# Substitutions in a nanobody against aspartate racemase

A loop proline, flanked by a tyrosine and a valine, marked this site on aspartate racemase from Rhodobacterales, where hydrophobic side chains lay among several aspartates. All structures and binding outcomes described here were computed, not measured.

Target sequence: MHIGLIGGIGPAATAAYYLKLSDRCRAAGVPLDLTIVNTDIQVLACNAQAYRRDDQARVYADVITRLAASGAEVAAITSIGGSFCEDETRAMSSLPLISAFGALDDHFANQGIASVGILGTETVMQSHLYGRMEKTRTVVPDGQIAEVGQAYVETALAGRANDAQRDLFFTAGRRMVDEMGADAVVLAGTDLGLAFDGQDPGYPVIDTIDVHVDQLFLLASGALKLQDLSL

Starting nanobody: QVQLVESGGGVVQPGRSLRLSCAASGFTFSSYMMGWYRQAPGKQRELVARISTSGTRTNYADSVKGRFTISRDNSKNTMYLQMNSLKPEDTAVYYCAARSTKYSRTFETYWGQGTQVTVSS

Co-folded model of the target and the binder:
């Protein structure tokens, strides 16, 4: 099916979605029908900081109208932090919205995972954004949220993690697994993979974007039908 | 091809012991965090115990702490669950699970087919 992406929020994340989805389709011999409509990251930043869910949902709904006019059959938000207004967006949307949180919840149910720890920005961890997963319980690294969030921002800006930042992420994740009942750790940010790529933290780690893209790929290929999703 | 084969299940009286084994093949066993899960009729699958790749870190569900012991022998590609002081509430199908700890951006959980444990008078 034809996939629509709400892009530019931030541009690096949108590019990651495009490249990952394209690579999966190429490897499987599946033609990719894809439309990306860019949006202004500054509008999102202001609306997210002020928690203006309805205003941001109107921005997304306008983009979704343009995606639909181009032949897209589903829409996805290519920003984890920008997904704070999914309910409002869905209420205004002319296309089915394929949620990263729904994709994670489905994946964890299929994997027999009931509880996960979240590593991300301070805002993502404090806001309980991942609490939108209906079947999967989430924990955050209580007492370390500000420190982990700052290390993530510095990693993203530098384009790499240093040893101290990596140790902080690995230790926070280990504490959630060993002491807080998490079965795995979820990377809730585009650039957090920079700390984990090629590493063995000693517990299972999953990237939100890869799970979301996997579900979009299954829809694009026809291996998954919209009617089989809990939207 | 990945295989996890559980054994050692059976019917026992309350207060007795059982030892479950999980024989693994088709992957590098020492690179995987292993776990025992159980599912009682009409209930969701729940974690019983987890063990780190080296066997040095373990986690237990509160309901089994002090009664169950998870272990592994990486030279035999086998994980074990020693279940002491069994209760009727421990009645379930027990599954072994394997999850890679090396980050690859996605992961799969490998599951065994399960072994029945029944605790009844």
């Amino acid at each position: 099916m034809h996939i629509g992406l709400i892009g530019g929020i931030g541009p690096a994340a949108t590019a990651a979605y495009y490249l990952k989805l394209s690579d999966r389709c190429r490897a499987a011999g599946v033609p990719l029908d894809l439309t990306i409509v860019n949006t202004d990251i500054q509008v999102l930043a202001c609306n997210a900081q002020a928690y203006r869910r309805d205003d941001q949902a109107r921005v997304y709904a306008d983009v979704i109208t343009r995606l639909a006019a181009s032949g897209a059959e589903v829409a996805a938000i290519t920003s984890i932090g920008g997904s704070f207004c999914e309910d409002e967006t869905r209420a205004m949307s002319s296309l089915p919205l394929i949620s990263a949180f729904g994709a994670l919840d489905d994946h964890f149910a299929n994997q027999g995972i009931a509880s996960v720890g979240i590593l991300g920005t301070e805002t993502v961890m404090q806001s309980h954004l991942y609490g939108r997963m209906e079947k999967t319980r989430t924990v955050v690294p209580d007492g370390q949220i500000a420190e982990v969030g700052q290390a993530y921002v510095e990693t993203a800006l530098a384009g790499r993690a240093n040893d101290a930042q990596r140790d902080l992420f690995f230790t926070a994740g280990r504490r959630m697994v060993d002491e807080m009942g998490a079965d795995a750790v979820v990377l809730a940010g585009t650039d957090l993979g920079l700390a984990f790529d090629g590493q063995d933290p000693g517990y299972p780690v999953i990237d939100t974007i890869d799970v979301h893209v996997d579900q979009l790929f299954l829809l694009a290929s026809g291996a998954l039908k919209l009617q089989d999703l809990s939207l | 091809q990945v295989q996890l084969v559980e054994s050692g299940g059976g019917v026992v009286q309350p207060g007795r012991s059982l030892r479950l084994s999980c024989a693994a093949s088709g992957f590098t066993f020492s690179s995987y965090m292993m776990g025992w899960y159980r599912q009682a009729p009409g209930k969701q699958r729940e974690l019983v115990a987890r063990i780190s790749t080296s066997g040095t870190r373990t986690n237990y569900a509160d309901s089994v702490k002090g009664r169950f012991t998870i272990s592994r022998d990486n030279s035999k590609n086998t994980m074990y669950l020693q279940m002491n002081s069994l209760k009727p509430e421990d009645t379930a199908v027990y599954y072994c699970a394997a999850r890679s700890t090396k980050y690859s951006r996605t992961f799969e959980t490998y599951w065994g087919q399960g072994t029945q444990v029944t605790v009844s008078s």

Numbering runs sequentially along each chain and follows no antibody scheme. Each trial modified the best design so far, called the reference.

## Trial 1: M33→W/E108→Q

Binder M33 in CDR1 lay against target Y203 and P204, while E108 in CDR3 grazed target Q111. The pair gave a much poorer predicted binder than the reference. No reliable binding pose emerged. Tryptophan may have been too bulky, but its effect was not isolated.

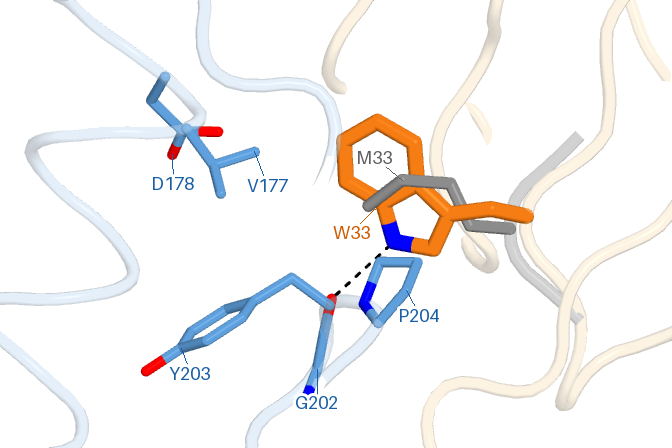
M33→W near target Y203 and P204, with the old side chain gray, the new one orange and target residues blue. The close-ups each come from a single predicted structure, whose polar contacts are dashed; only those that persist from model to model count as bonds in the text.

## Trial 2: R105→L

R105 in CDR3 sat near the like charge of target K20. Carrying leucine there, the binder formed a far weaker predicted interaction. It could not be placed with confidence, suggesting that arginine contributed something that outweighed the repulsion.

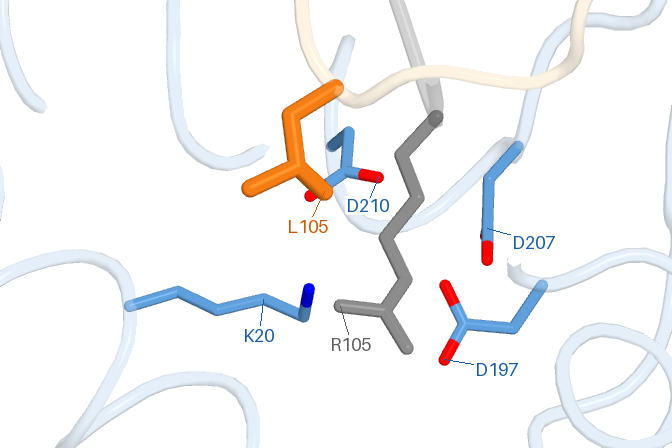
R105→L with target K20, D197, D207 and D210.

## Trial 3: Y103→F

Y103 in CDR3 nestled against target L187, F196, D197 and V205, and hydrogen-bonded to D207 and the Q199 backbone. With phenylalanine, predicted binding stayed about where it was, and the reference was retained. The packing and backbone bond survived, so the lost bond to target D207 seemed dispensable.

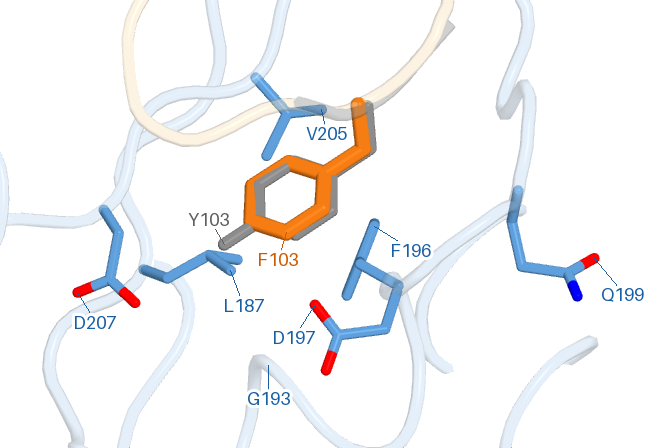
Y103→F with target L187, F196, V205 and D207.

## Trial 4: K102→A/R105→S

In CDR3, K102 rested on target D200, and R105 lay near target K20. This pair greatly impaired predicted binding. A102 kept little contact, although S105 gained hydrogen bonds to target D210 and the D207 backbone. Removing two positive charges beside an acidic surface may have outweighed those gains.

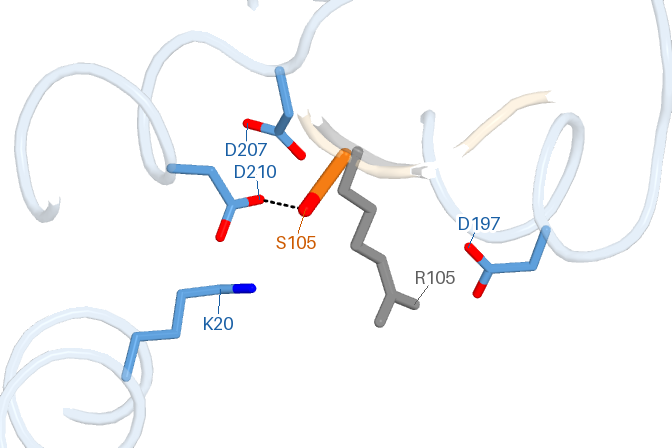
R105→S with target K20, D197, D207 and D210.

## Trial 5: S52→T

S52 in CDR2 had no persistent contact with the target. Threonine there made a poorer predicted binder. It formed no lasting contact either, while binder Y103 lost its hydrogen bond to target D207. That bond had seemed dispensable, so the contacts left this result unexplained.

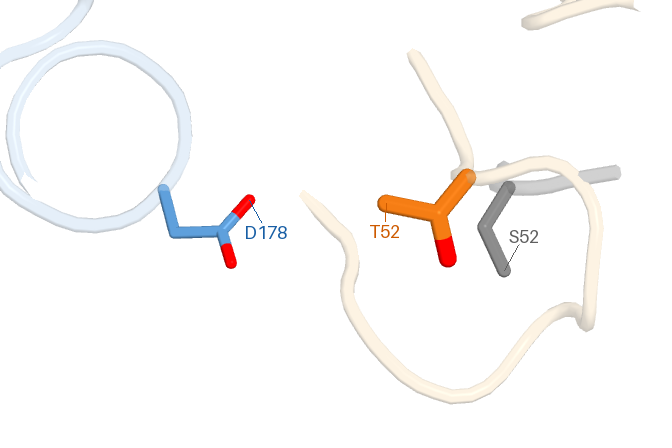
S52→T with target D178.

## Trial 6: Y103→L/R105→I

Binder Y103 covered the patch around target L187 and F196, and R105 neighbored target K20. With both made aliphatic, the modelled interaction was far weaker. No dependable pose was found. Losing R105 had already been costly alone, so the cost of losing the ring remained uncertain.

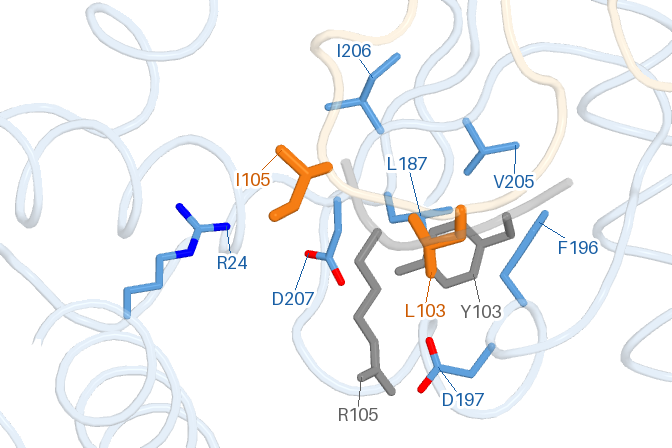
Y103→L/R105→I with target R24, L187, F196 and V205.

## Trial 7: T101→V/R105→K

T101 in CDR3 hydrogen-bonded to target D200 and touched G202 and Y203; binder R105 was near target K20. After these substitutions, predicted binding got much worse. The binder's placement became uncertain. Valine lacks threonine's hydroxyl, and lysine keeps arginine's charge without its hydrogen-bonding geometry, so either could have mattered.

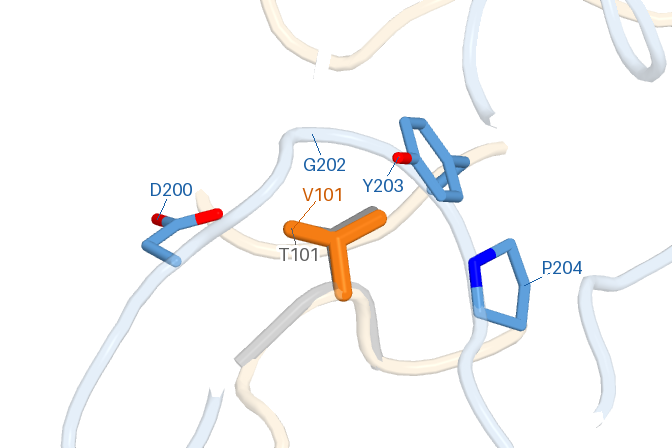
T101→V with target D200, G202, Y203 and P204.

## Trial 8: R57→G/R105→Y

R57 in CDR2 formed a salt bridge with target D178 and lay against the like-charged R174; binder R105 sat near target K20. Replacing both impaired predicted binding. Y105 touched target D210 and hydrogen-bonded to D197 and the D207 backbone. However, G57 held no lasting contact, and binder R50 lost its bond to the target V177 backbone. These CDR2 losses may have exceeded the gains.

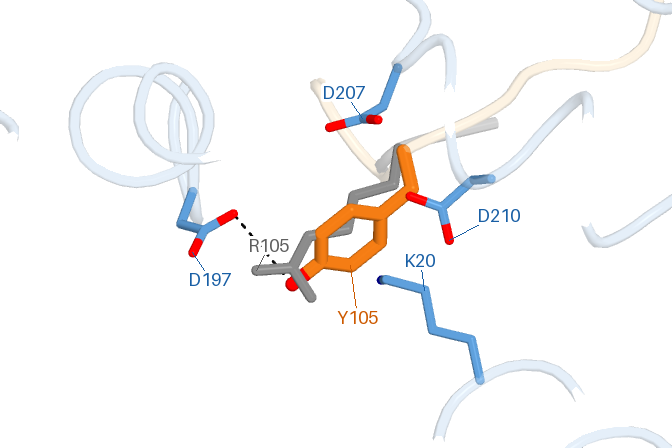
R105→Y with target K20, D197, D207 and D210.

## Trial 9: N59→R/R99→F

N59 in CDR2 hydrogen-bonded to the target D178 backbone. R99 in CDR3 bonded to the target Q111 backbone and leaned on I113 and P204. The double substitution yielded a poorer predicted binder. R59 kept its bond, while F99 kept only the packing. Binder W111 gained a bond to target Q111, and binder M33 lost contact with target Y203. Neither substitution could be blamed individually.

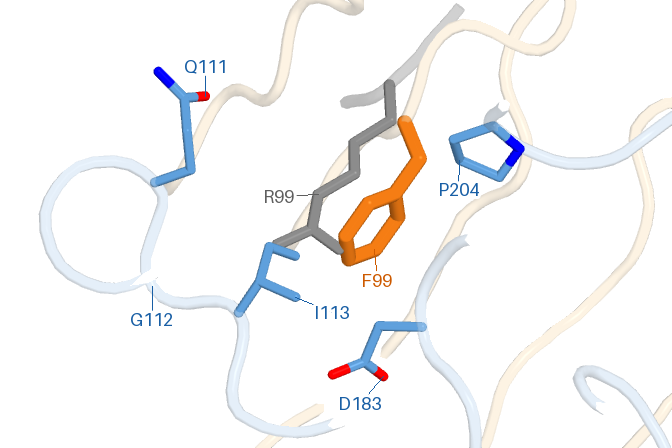
R99→F with target Q111, I113 and P204.

## Trial 10: F107→L/E108→Q

In CDR3, F107 lay on target I113 and I206, and E108 brushed target Q111. Carrying this pair, the binder formed a stronger predicted interaction and became the reference. L107 kept the packing, reached target Q111 and hydrogen-bonded through its backbone to target H107. Q108 remained peripheral. Leucine may have fitted better, or removing a negative charge may have suited this acidic site.

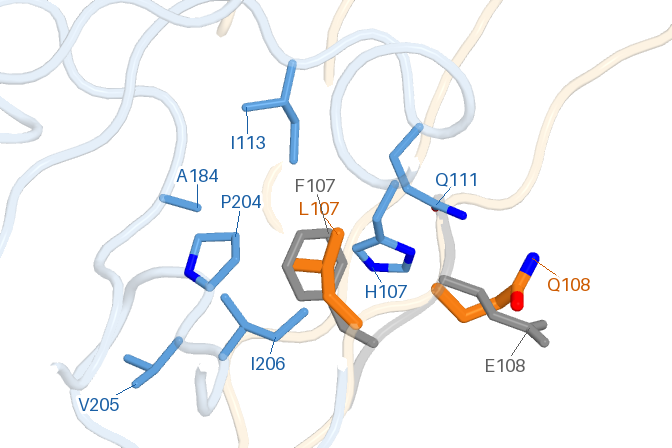
F107→L/E108→Q with target H107, Q111, I113 and I206.

## Trial 11: M33→F

Binder M33 contacted target Y203 and P204. With phenylalanine there, predicted binding got worse. The ring kept both contacts and added target G202. Together with the tryptophan trial, this suggested that flexible methionine suited the space better than an aromatic ring.

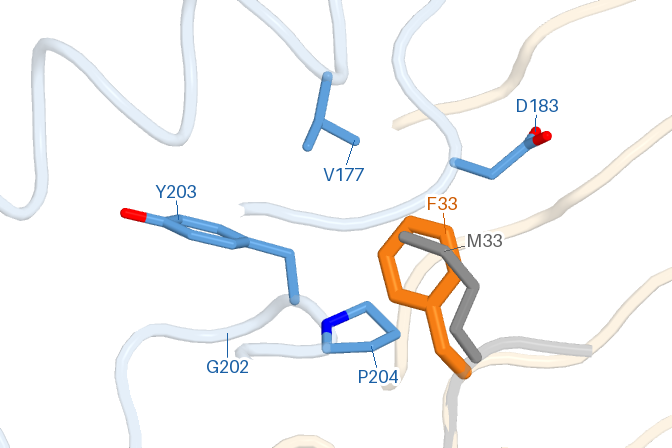
M33→F with target G202, Y203 and P204.

## Trial 12: K102→A/T109→S

In this reference, K102 only skimmed target Q199 and D200, while T109 in CDR3 held target Q111 through packing and backbone and side-chain hydrogen bonds. The substitutions sharply impaired predicted binding. S109 retained only side-chain hydrogen bonding, and binder R105 lost a salt bridge to target D197 and a backbone bond to D207. Threonine's methyl group may have steadied the loop, but K102→A could also have explained the decline.

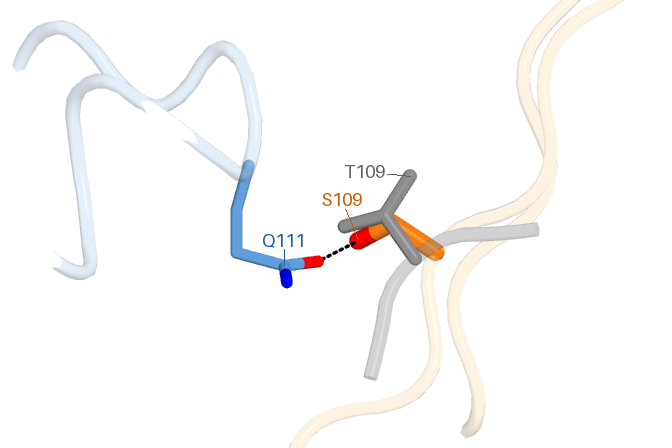
T109→S with target Q111.

## Trial 13: R99→F/Y103→F

Binder R99 now bonded to the backbones of target Q111 and G112 and touched I113 and P204. Binder Y103 occupied its hydrophobic patch, without the bond to target D207. The two phenylalanines made a better predicted binder, which became the reference.

F99 preserved the packing, and F103 extended to target G193, I206 and D207. In the binder's framework, Y37 gained a hydrogen bond to target D183, and R45 to the target G112 backbone. Neither substitution had helped in its earlier setting, so the benefit probably depended on their combination or on the intervening changes.

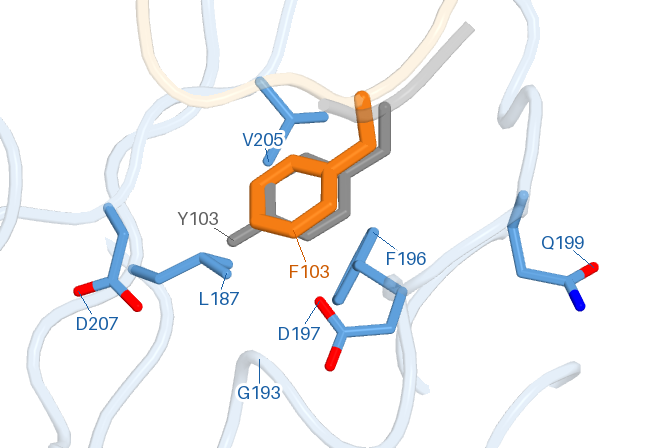
Y103→F with target L187, G193, F196 and D207.

## Trial 14: K102→A

Binder K102 made only glancing contact with target Q199 and D200. With alanine alone, the computed interaction was far weaker. Local contact remained faint, but binder F103 lost target G193 and I206, and binder R45 lost its bond, although R105 regained its bonds to target D197 and D207. Lysine may have supplied longer-range attraction or helped position CDR3, consistent with every trial that removed it.

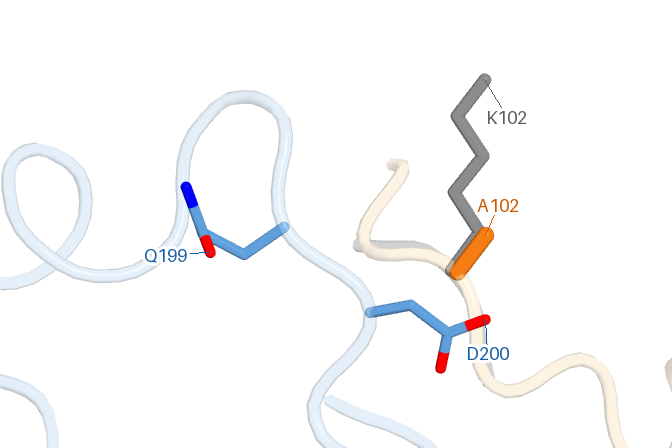
K102→A with target Q199 and D200.

## Trial 15: S100→K

S100 in CDR3 scarcely reached target Y203 and P204. With lysine, predicted binding got better, and this design became the reference. K100 itself only grazed target P204, but binder K102 settled onto target D200, and L107 onto target Q111, while F103 lost target G193. The benefit was plausibly indirect, through added positive charge or a shift of the loop.

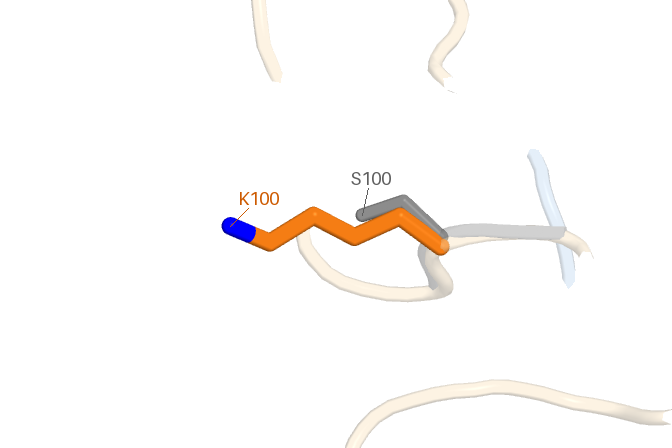
S100→K, with no target residue close enough to be drawn.

## Trial 16: R105→Y/L107→G

Binder R105 now rested against target R24 and D210, and L107 against target H107, F108, Q111, P204 and I206. Substituting both severely impaired predicted binding. No trustworthy pose remained. Glycine would remove leucine's packing and loosen the backbone, though losing arginine could also have accounted for the result.

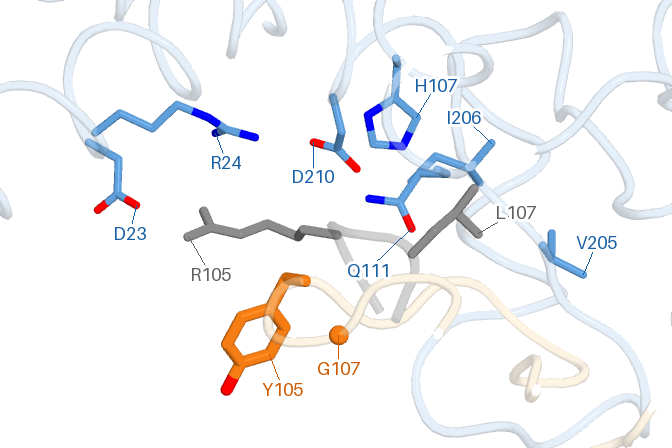
R105→Y/L107→G laid onto the earlier design's pose, with target R24, H107, Q111, I206 and D210.

## The final design and what the target wants

The best design came from trial 15 and carried R99→F/S100→K/Y103→F/F107→L/E108→Q. It had a confidently modelled interface and was predicted to bind far better than the start.

Final nanobody: QVQLVESGGGVVQPGRSLRLSCAASGFTFSSYMMGWYRQAPGKQRELVARISTSGTRTNYADSVKGRFTISRDNSKNTMYLQMNSLKPEDTAVYYCAAFKTKFSRTLQTYWGQGTQVTVSS

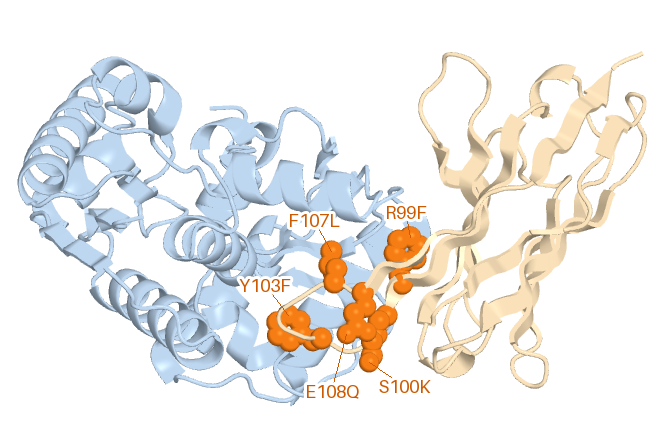
The final complex, with the target pale blue, the binder pale orange and side chains that differ from the start as orange spheres.

The predictions favored a hydrophobic CDR3 face: F103 on target L187, F196 and V205, F99 on target I113 and P204, and L107 between target H107 and I206. These residues arrived in paired substitutions, as did neutral Q108, so their individual contributions remained uncertain.

The favored design also kept polar anchors. Binder R50 and R57 formed salt bridges with target D183 and D178, respectively, while binder T101 and T109 hydrogen-bonded to target D200 and Q111. Lysines at binder positions 100 and 102 and arginine at 105 were preferred, even where their contacts looked slight or repulsive.

The predictions argued against aromatic rings at binder position 33, threonine at 52, alanine at 102 and leucine at 105. Every other replacement of R105 also fared worse, though always alongside a second substitution.